A minibinder for tRNA 2-thiouridine synthesizing protein A

A tryptophan on a loop is the most distinctive residue of this site on tRNA 2-thiouridine synthesizing protein A from Micrococcales. The site also offers small and medium hydrophobic side chains, interspersed with arginines and aspartates.

Target sequence: MTVHIDGGDLGCARLLVLLRDRARELAPGTVVHLTTSDPVAPVDLPAWCRLTGHRYLGPVPDGPPPATYAVEVVAGARATDPERPWHLAAGGAADG

Starting binder, 64 residues in three helices: PSPEELFRRIVREAGGSLAAVADASLEFRLAVEAGFNPYGFSEEELREFERLFLEFYRRRAAAQ

A model of the two together, with the target as the first chain:
């Protein structure tokens, strides 16, 4: 099953928020195709998948322009932490 | 810290790879979209942080 999201000219952070909301409605194993003009998408989508546990499948060569990328919904993937949405790499003790 | 100081810390801690910097900065960038402001940055400072990441990305992507 494949679901398509047209990201248009949305910035990737906004698109990822929409993707998170959409992924909560989708069955595990669903492949989501995201079309976006944001050049950061091929960096941010794998990062988001690493953060949440979903699977990054990579670019879709026959997908709609300007670029389309695929992500697979994984069961038990984690949403971003609502209490720590500003998590930094180790050593960030500013609030500490 | 300033946005530049925060970004440089992220790059140093991540070891300079694009993937690691993207991972380390992503939750902060998503938090900003959700309305959080953990370091008390002005709106201009938040946009500066985003510009620093985008510039870092563009340099790495162009070098492929």
């Amino acid at each position: 099953m494949t679901v398509h999201i047209d990201g248009g000219d949305l910035g990737c952070a906004r698109l990822l928020v929409l993707l998170r909301d959409r992924a909560r409605e989708l069955a595990p194993g669903t492949v989501v195709h995201l079309t976006t003009s944001d050049p950061v998408a091929p960096v941010d989508l794998p990062a988001w998948c690493r953060l949440t546990g979903h699977r990054y499948l990579g670019p879709v060569p026959d997908g709609p322009p300007p670029a389309t990328y695929a992500v697979e919904v994984v069961a038990g993937a984690r949403a971003t932490d609502p209490e720590r949405p500003w998590h930094l790499a180790a050593g960030g003790a500013a609030d500490g | 810290p300033s946005p530049e100081e925060l970004f440089r810390r992220i790059v140093r801690e991540a070891g300079g790879s694009l993937a690691a910097v993207a991972d380390a900065s992503l939750e902060f960038r998503l938090a900003v979209e959700a309305g959080f402001n953990p370091y008390g940055f002005s709106e201009e400072e938040l946009r500066e942080f985003e510009r620093l990441f985008l510039e870092f990305y563009r340099r790495r992507a162009a070098a492929q």

Every structure here is computed, and every effect on binding is a model's estimate rather than a measurement. The starting binder meets the target mainly through helices 2 and 3, while the loop between them rests against the target's Trp86. Each variant is made from the best design so far, called the template, and is compared with it.

The first variant changes glutamate 27 to tyrosine in helix 2, where the glutamate lies against the target's Leu51 and Pro85. With this replacement, the binder is predicted to grip the target worse. No reliable pose emerges, so a poor fit for the rigid ring is only an inference.

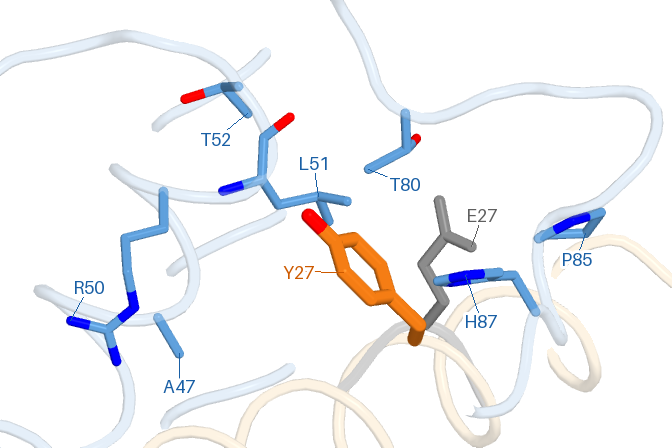
Glutamate 27 to tyrosine on the template's pose, with the old side chain gray, the new one orange and target residues, including Leu51 and Pro85, blue. These views use one predicted model apiece and draw its polar contacts as dashes; only those that persist from model to model count as bonds in the text.

The next replacement is aspartate 23 to proline, also in helix 2. The aspartate touches the target's Ala47 and forms a salt bridge with its Arg50. The change is expected to hurt binding. The model cannot place this variant with confidence. Proline removes the charge and tends to disrupt helices, and either effect could matter.

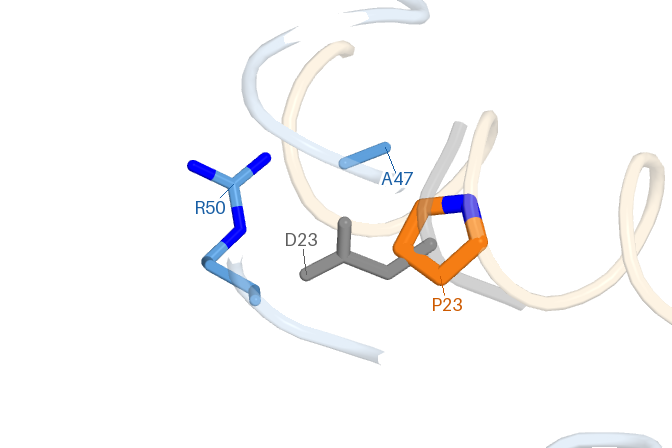
Aspartate 23 to proline, overlaid on the template's pose beside target Ala47 and Arg50.

Alanine 20 to leucine enlarges a helix 2 residue that has no consistent contact with the target. With the template as the baseline, the replacement lowers predicted affinity. The bound arrangement is uncertain, and the contacts offer no explanation.

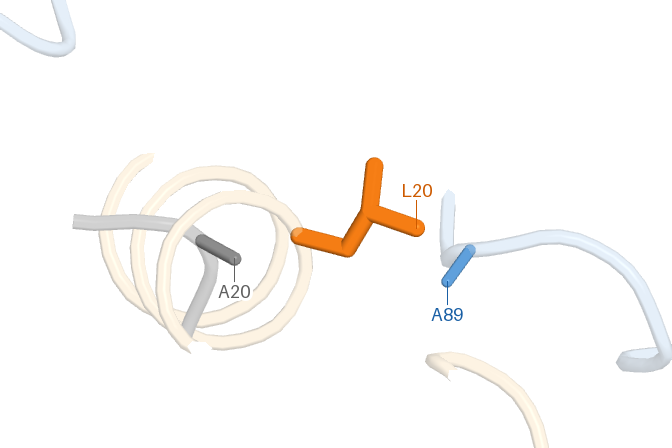
Alanine 20 to leucine, overlaid on the template's pose near target Ala89.

Aspartate 23 to tyrosine puts a neutral aromatic side chain where the aspartate meets the target's Ala47 and Arg50. In this binder, the replacement reduces modelled binding, and no dependable pose results. Tyrosine suits a helix better than proline does, so the simplest shared explanation is the loss of the charge facing Arg50.

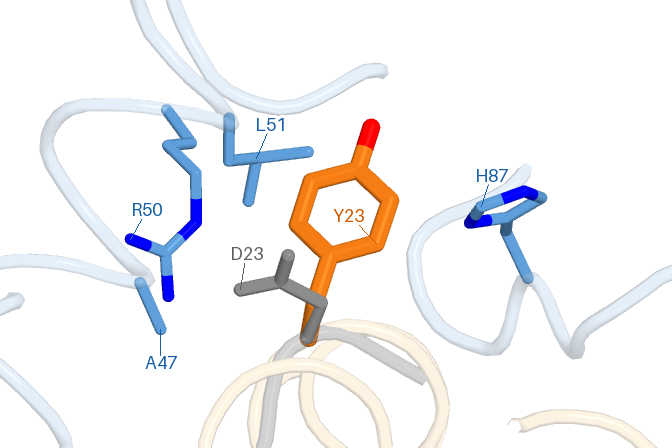
Aspartate 23 to tyrosine on the template's pose, with target Ala47, Arg50, Leu51 and His87.

In helix 3, glutamate 50 to lysine reverses the charge of a residue with no lasting target contact. In silico, this should raise affinity for the target, and the variant becomes the template. Lys50 forms a salt bridge with the target's Asp38 and leans on its Val40, so charge complementarity is the likely reason. The pose also shifts. Binder Leu26 gains target Asp44 and Leu51, and binder Glu27 reaches target Leu88. Meanwhile the binder's Leu18 and Asp23 leave target Val43 and Ala47, respectively, and its Tyr57 loses a hydrogen bond to the backbone of target Pro39.

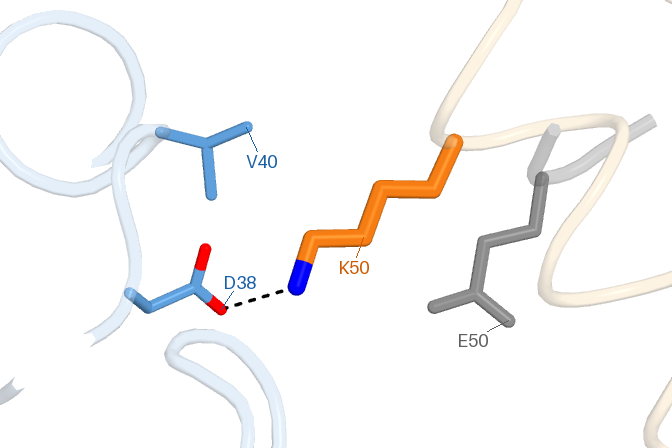
Glutamate 50 to lysine, with target Asp38 and Val40.

Phenylalanine 56 to tryptophan enlarges a helix 3 ring that does not regularly touch the target. With this replacement, the binder is predicted to grip the target better, and Trp56 is carried forward. The tryptophan makes no regular contact either, and binder Glu27 lets go of target Leu88. An effect on the binder's own packing is possible, but the contacts do not explain the gain.

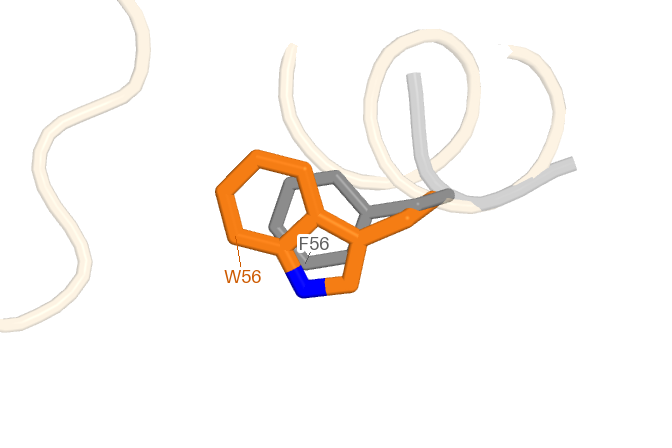
Phenylalanine 56 to tryptophan, with no target residue close enough to draw.

Lysine 50 to aspartate puts a short acidic side chain in place of the one that pairs with target Asp38 and touches Val40. The change hurts computed binding. Asp50 finds no steady partner, and binder Leu54 loses Val40. New contacts elsewhere, with the target's Ala47, Val17 and Pro82, apparently do not make up for the missing salt bridge.

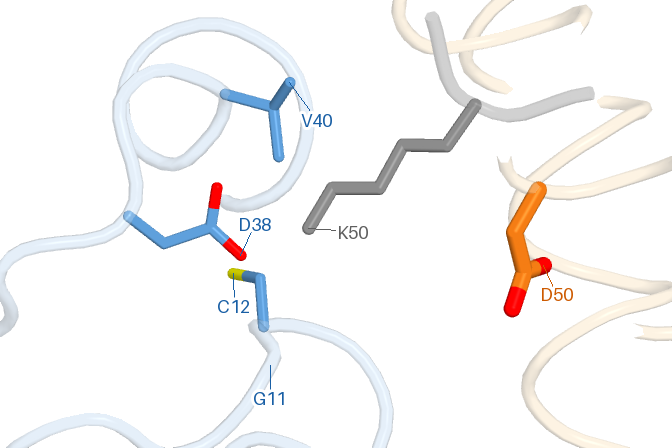
Lysine 50 to aspartate, with target Gly11, Cys12, Asp38 and Val40.

The next variant combines glutamate 27 to arginine in helix 2 with leucine 46 to methionine in helix 3. In the template, Glu27 touches target Leu51, while Leu46 has no stable target contact. Against that baseline, the pair raises predicted affinity, and both replacements enter the template. Arg27 lies against target Trp86 and hydrogen-bonds to its backbone. The binder's Leu30 and Ala34 also gain Trp86, while its Leu26 loses Leu51. Met46 stays out of steady contact, so closer engagement of the tryptophan loop is a plausible reason, although neither replacement is tested alone.

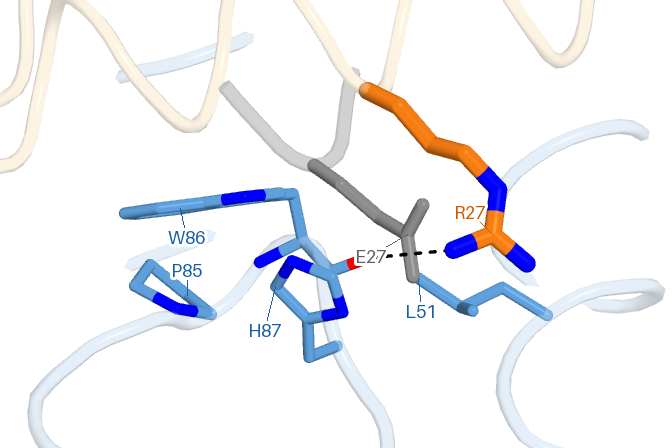
Glutamate 27 to arginine, with target Leu51, Pro85, Trp86 and His87.

Arginine 29 to histidine alters the helix 2 residue that forms a salt bridge with target Asp44. In this binder, the replacement sharply reduces predicted binding. The model settles on no trustworthy pose. Histidine is shorter and mostly uncharged at neutral pH, so it probably cannot maintain the pairing.

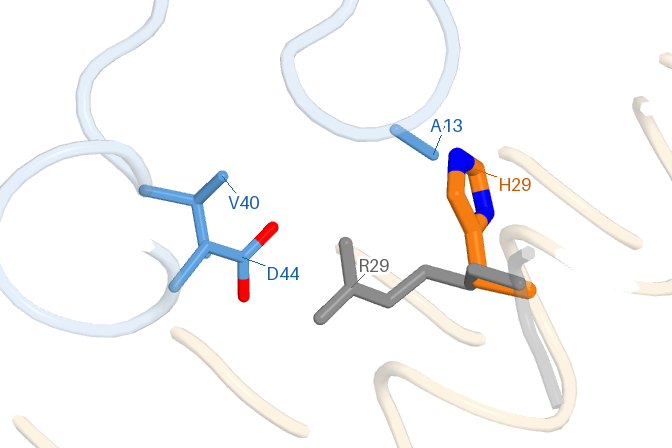
Arginine 29 to histidine on the template's pose, with target Ala13, Val40 and Asp44.

Aspartate 23 to serine comes together with phenylalanine 53 to leucine. The aspartate pairs with target Arg50, and the phenylalanine, in helix 3, covers target Val40 and Val43. In silico, the combination should lower affinity. Ser23 only grazes the target's Ala47 and Leu51, while Leu53 still reaches both valines. Target Trp86 loses its hydrogen bond from binder Arg27 and its contact with binder Leu30. The missing salt bridge fits the earlier results at position 23, but the smaller side chain at 53 may contribute.

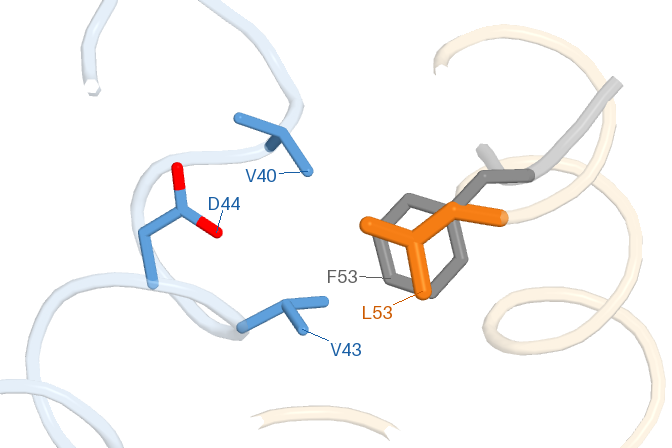
Phenylalanine 53 to leucine, with target Val40, Val43 and Asp44.

Alanine 19 to aspartate adds a charge in helix 2, where the alanine just brushes target Arg50. With this replacement, the binder is expected to grip the target about the same, and the template keeps its alanine. Asp19 forms a salt bridge with Arg50, while binder Arg27 loses its hydrogen bond to target Trp86. The effects may cancel, or Arg50 may gain little from another partner beside binder Asp23.

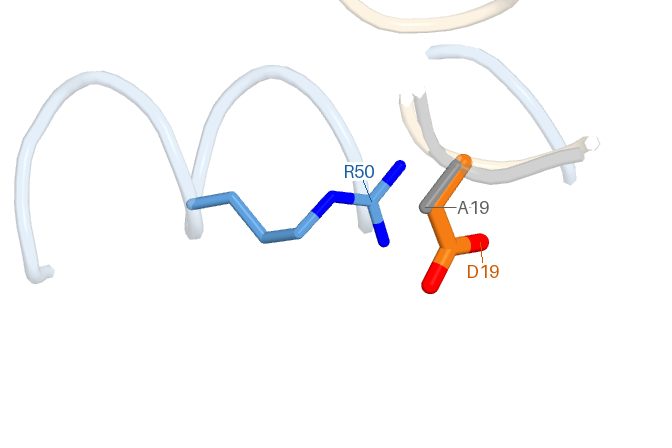
Alanine 19 to aspartate, with target Arg50.

Lysine 50 to glutamate restores the starting residue at the position that touches target Asp38 and Val40. The change is predicted to hurt binding badly. Glu50 still meets Val40, but it brings a negative charge close to Asp38. Binder Phe53 loses Val40, and binder Arg27 loses its hydrogen bond. Repulsion probably compounds the loss of the salt bridge, which could explain why glutamate fares worse than the shorter aspartate.

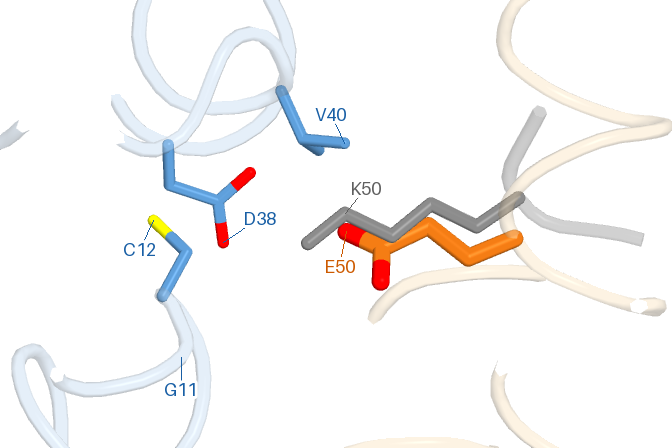
Lysine 50 to glutamate, with target Gly11, Cys12, Asp38 and Val40.

In helix 1, phenylalanine 7 to leucine trims a side chain with no persistent target contact. Relative to the template, this raises computed affinity, and Leu7 is kept. The leucine likewise has no persistent contact, so the interface does not account for the gain. The hydrogen bond from binder Arg27 to target Trp86 disappears here too, which suggests that it is dispensable.

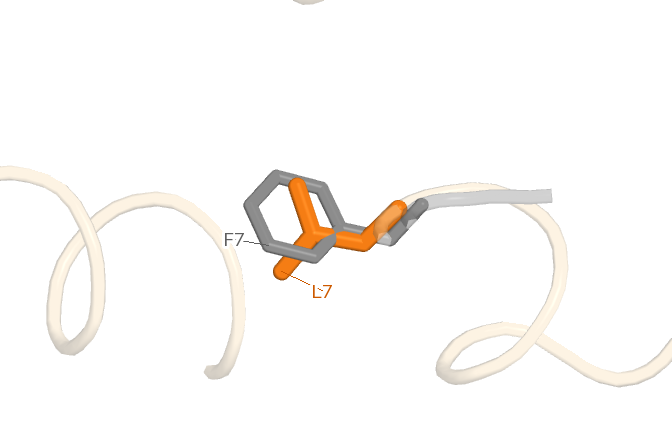
Phenylalanine 7 to leucine, with no target residue near enough to show.

Leucine 30 to tyrosine in helix 2 is paired with tyrosine 57 to valine in helix 3. The leucine sits against the target's Ala13 and Pro85, and the tyrosine against its Val43. In this binder, the pair greatly reduces modelled binding and leaves the pose unresolved. Crowding at 30 and lost packing at 57 are both plausible, and this variant cannot separate them.

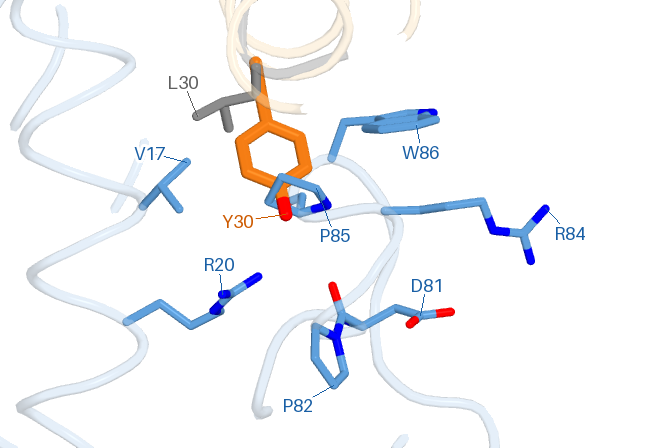
Leucine 30 to tyrosine on the template's pose, with target residues including Val17, Pro85 and Trp86.

Arginine 27 to tryptophan exchanges a flexible side chain, now resting on target Leu51 and Trp86, for a broad ring. In silico, this should lower affinity steeply. There is no reliable structure to inspect. Together with the tyrosine result, it suggests that this spot accommodates flexible, charged side chains more readily than aromatic ones.

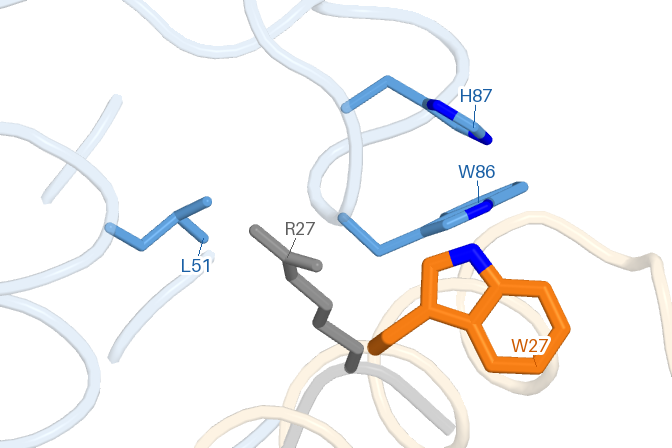
Arginine 27 to tryptophan on the template's pose, with target Leu51, Trp86 and His87.

Leucine 26 to proline changes the middle of helix 2, where the leucine nestles among the target's Leu16, Asp44, Ala47 and Trp48. With this replacement, the binder is predicted to grip the target far worse. Its placement becomes uncertain. Proline probably both gives up the hydrophobic packing and distorts the helix that carries much of the interface.

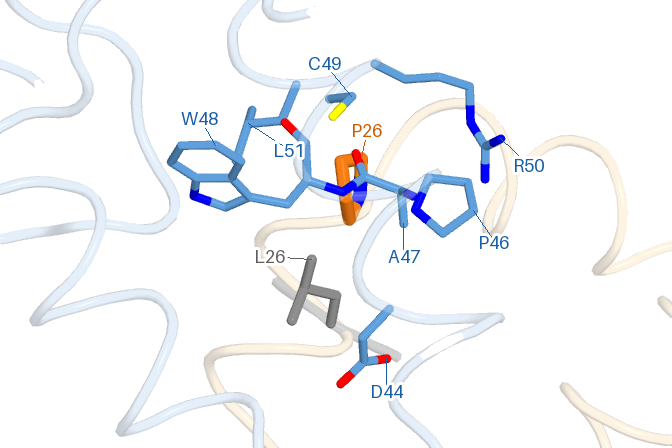
Leucine 26 to proline on the template's pose, with target residues including Asp44, Ala47 and Trp48.

Alanine 22 to serine adds a hydroxyl to a helix 2 residue in light contact with target Val43, Ala47 and Arg50. The change is expected to hurt binding severely, and the model gives no firm pose. Such faint contacts do not explain so large an effect, though a partly buried hydroxyl or a less stable helix might.

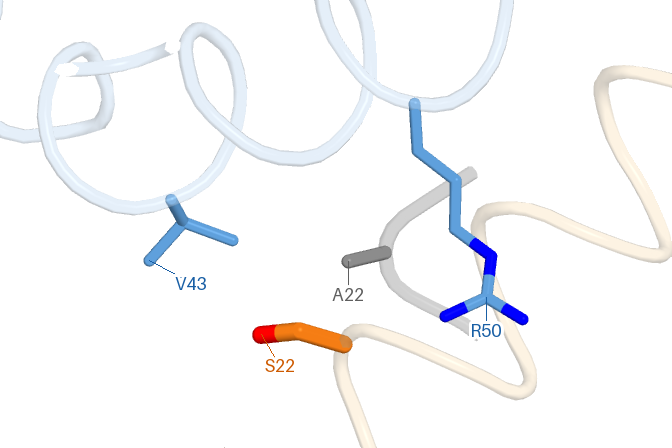
Alanine 22 to serine, with target Val43 and Arg50.

Aspartate 23 to leucine substitutes a hydrophobic side chain of similar shape for the partner of target Arg50. With the template as the baseline, this lowers predicted affinity by a wide margin. Leu23 touches target Leu51, but the salt bridge is gone. Every replacement tried here removes the negative charge, which points to that charge as the feature that matters.

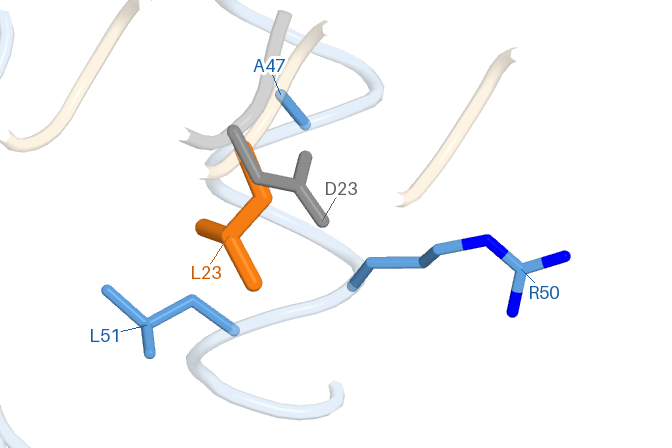
Aspartate 23 to leucine, with target Ala47, Arg50 and Leu51.

The best design overall carries phenylalanine 7 to leucine, glutamate 27 to arginine, leucine 46 to methionine, glutamate 50 to lysine and phenylalanine 56 to tryptophan. It is predicted to bind far better than the starting binder, and its interface is modelled with confidence.

Final sequence: PSPEELLRRIVREAGGSLAAVADASLRFRLAVEAGFNPYGFSEEEMREFKRLFLEWYRRRAAAQ

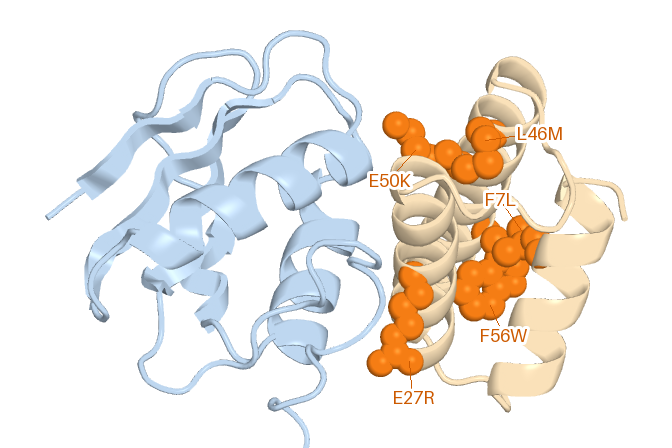
The whole final complex, with the target pale blue, the binder pale orange and the side chains that differ from the start as orange spheres.

For this target, the predictions favor matched charges: an aspartate at binder position 23 for target Arg50, an arginine at 29 for target Asp44, and a lysine at 50 for target Asp38. They also favor keeping the hydrophobic packing of binder Leu26 against target Leu16, Ala47 and Trp48. In the best model, binder Leu30 meets target Ala13 and Pro85, while the binder's Phe53, Leu54 and Tyr57 cover the target patch of Pro39, Val40 and Val43. The target's Trp86 is held by binder Ala31, Phe36 and the flexible Arg27, although their separate contributions are not established.

The predictions argue against an acidic residue at binder position 50, loss of charge at 23 or 29, aromatic rings at 27 and proline within helix 2. They prefer alanine to leucine at 20 and to serine at 22, and show no benefit from an extra acid at 19. They also favor Leu7 and Trp56 in the binder, so positions outside the contact surface deserve attention even when the contacts cannot say why.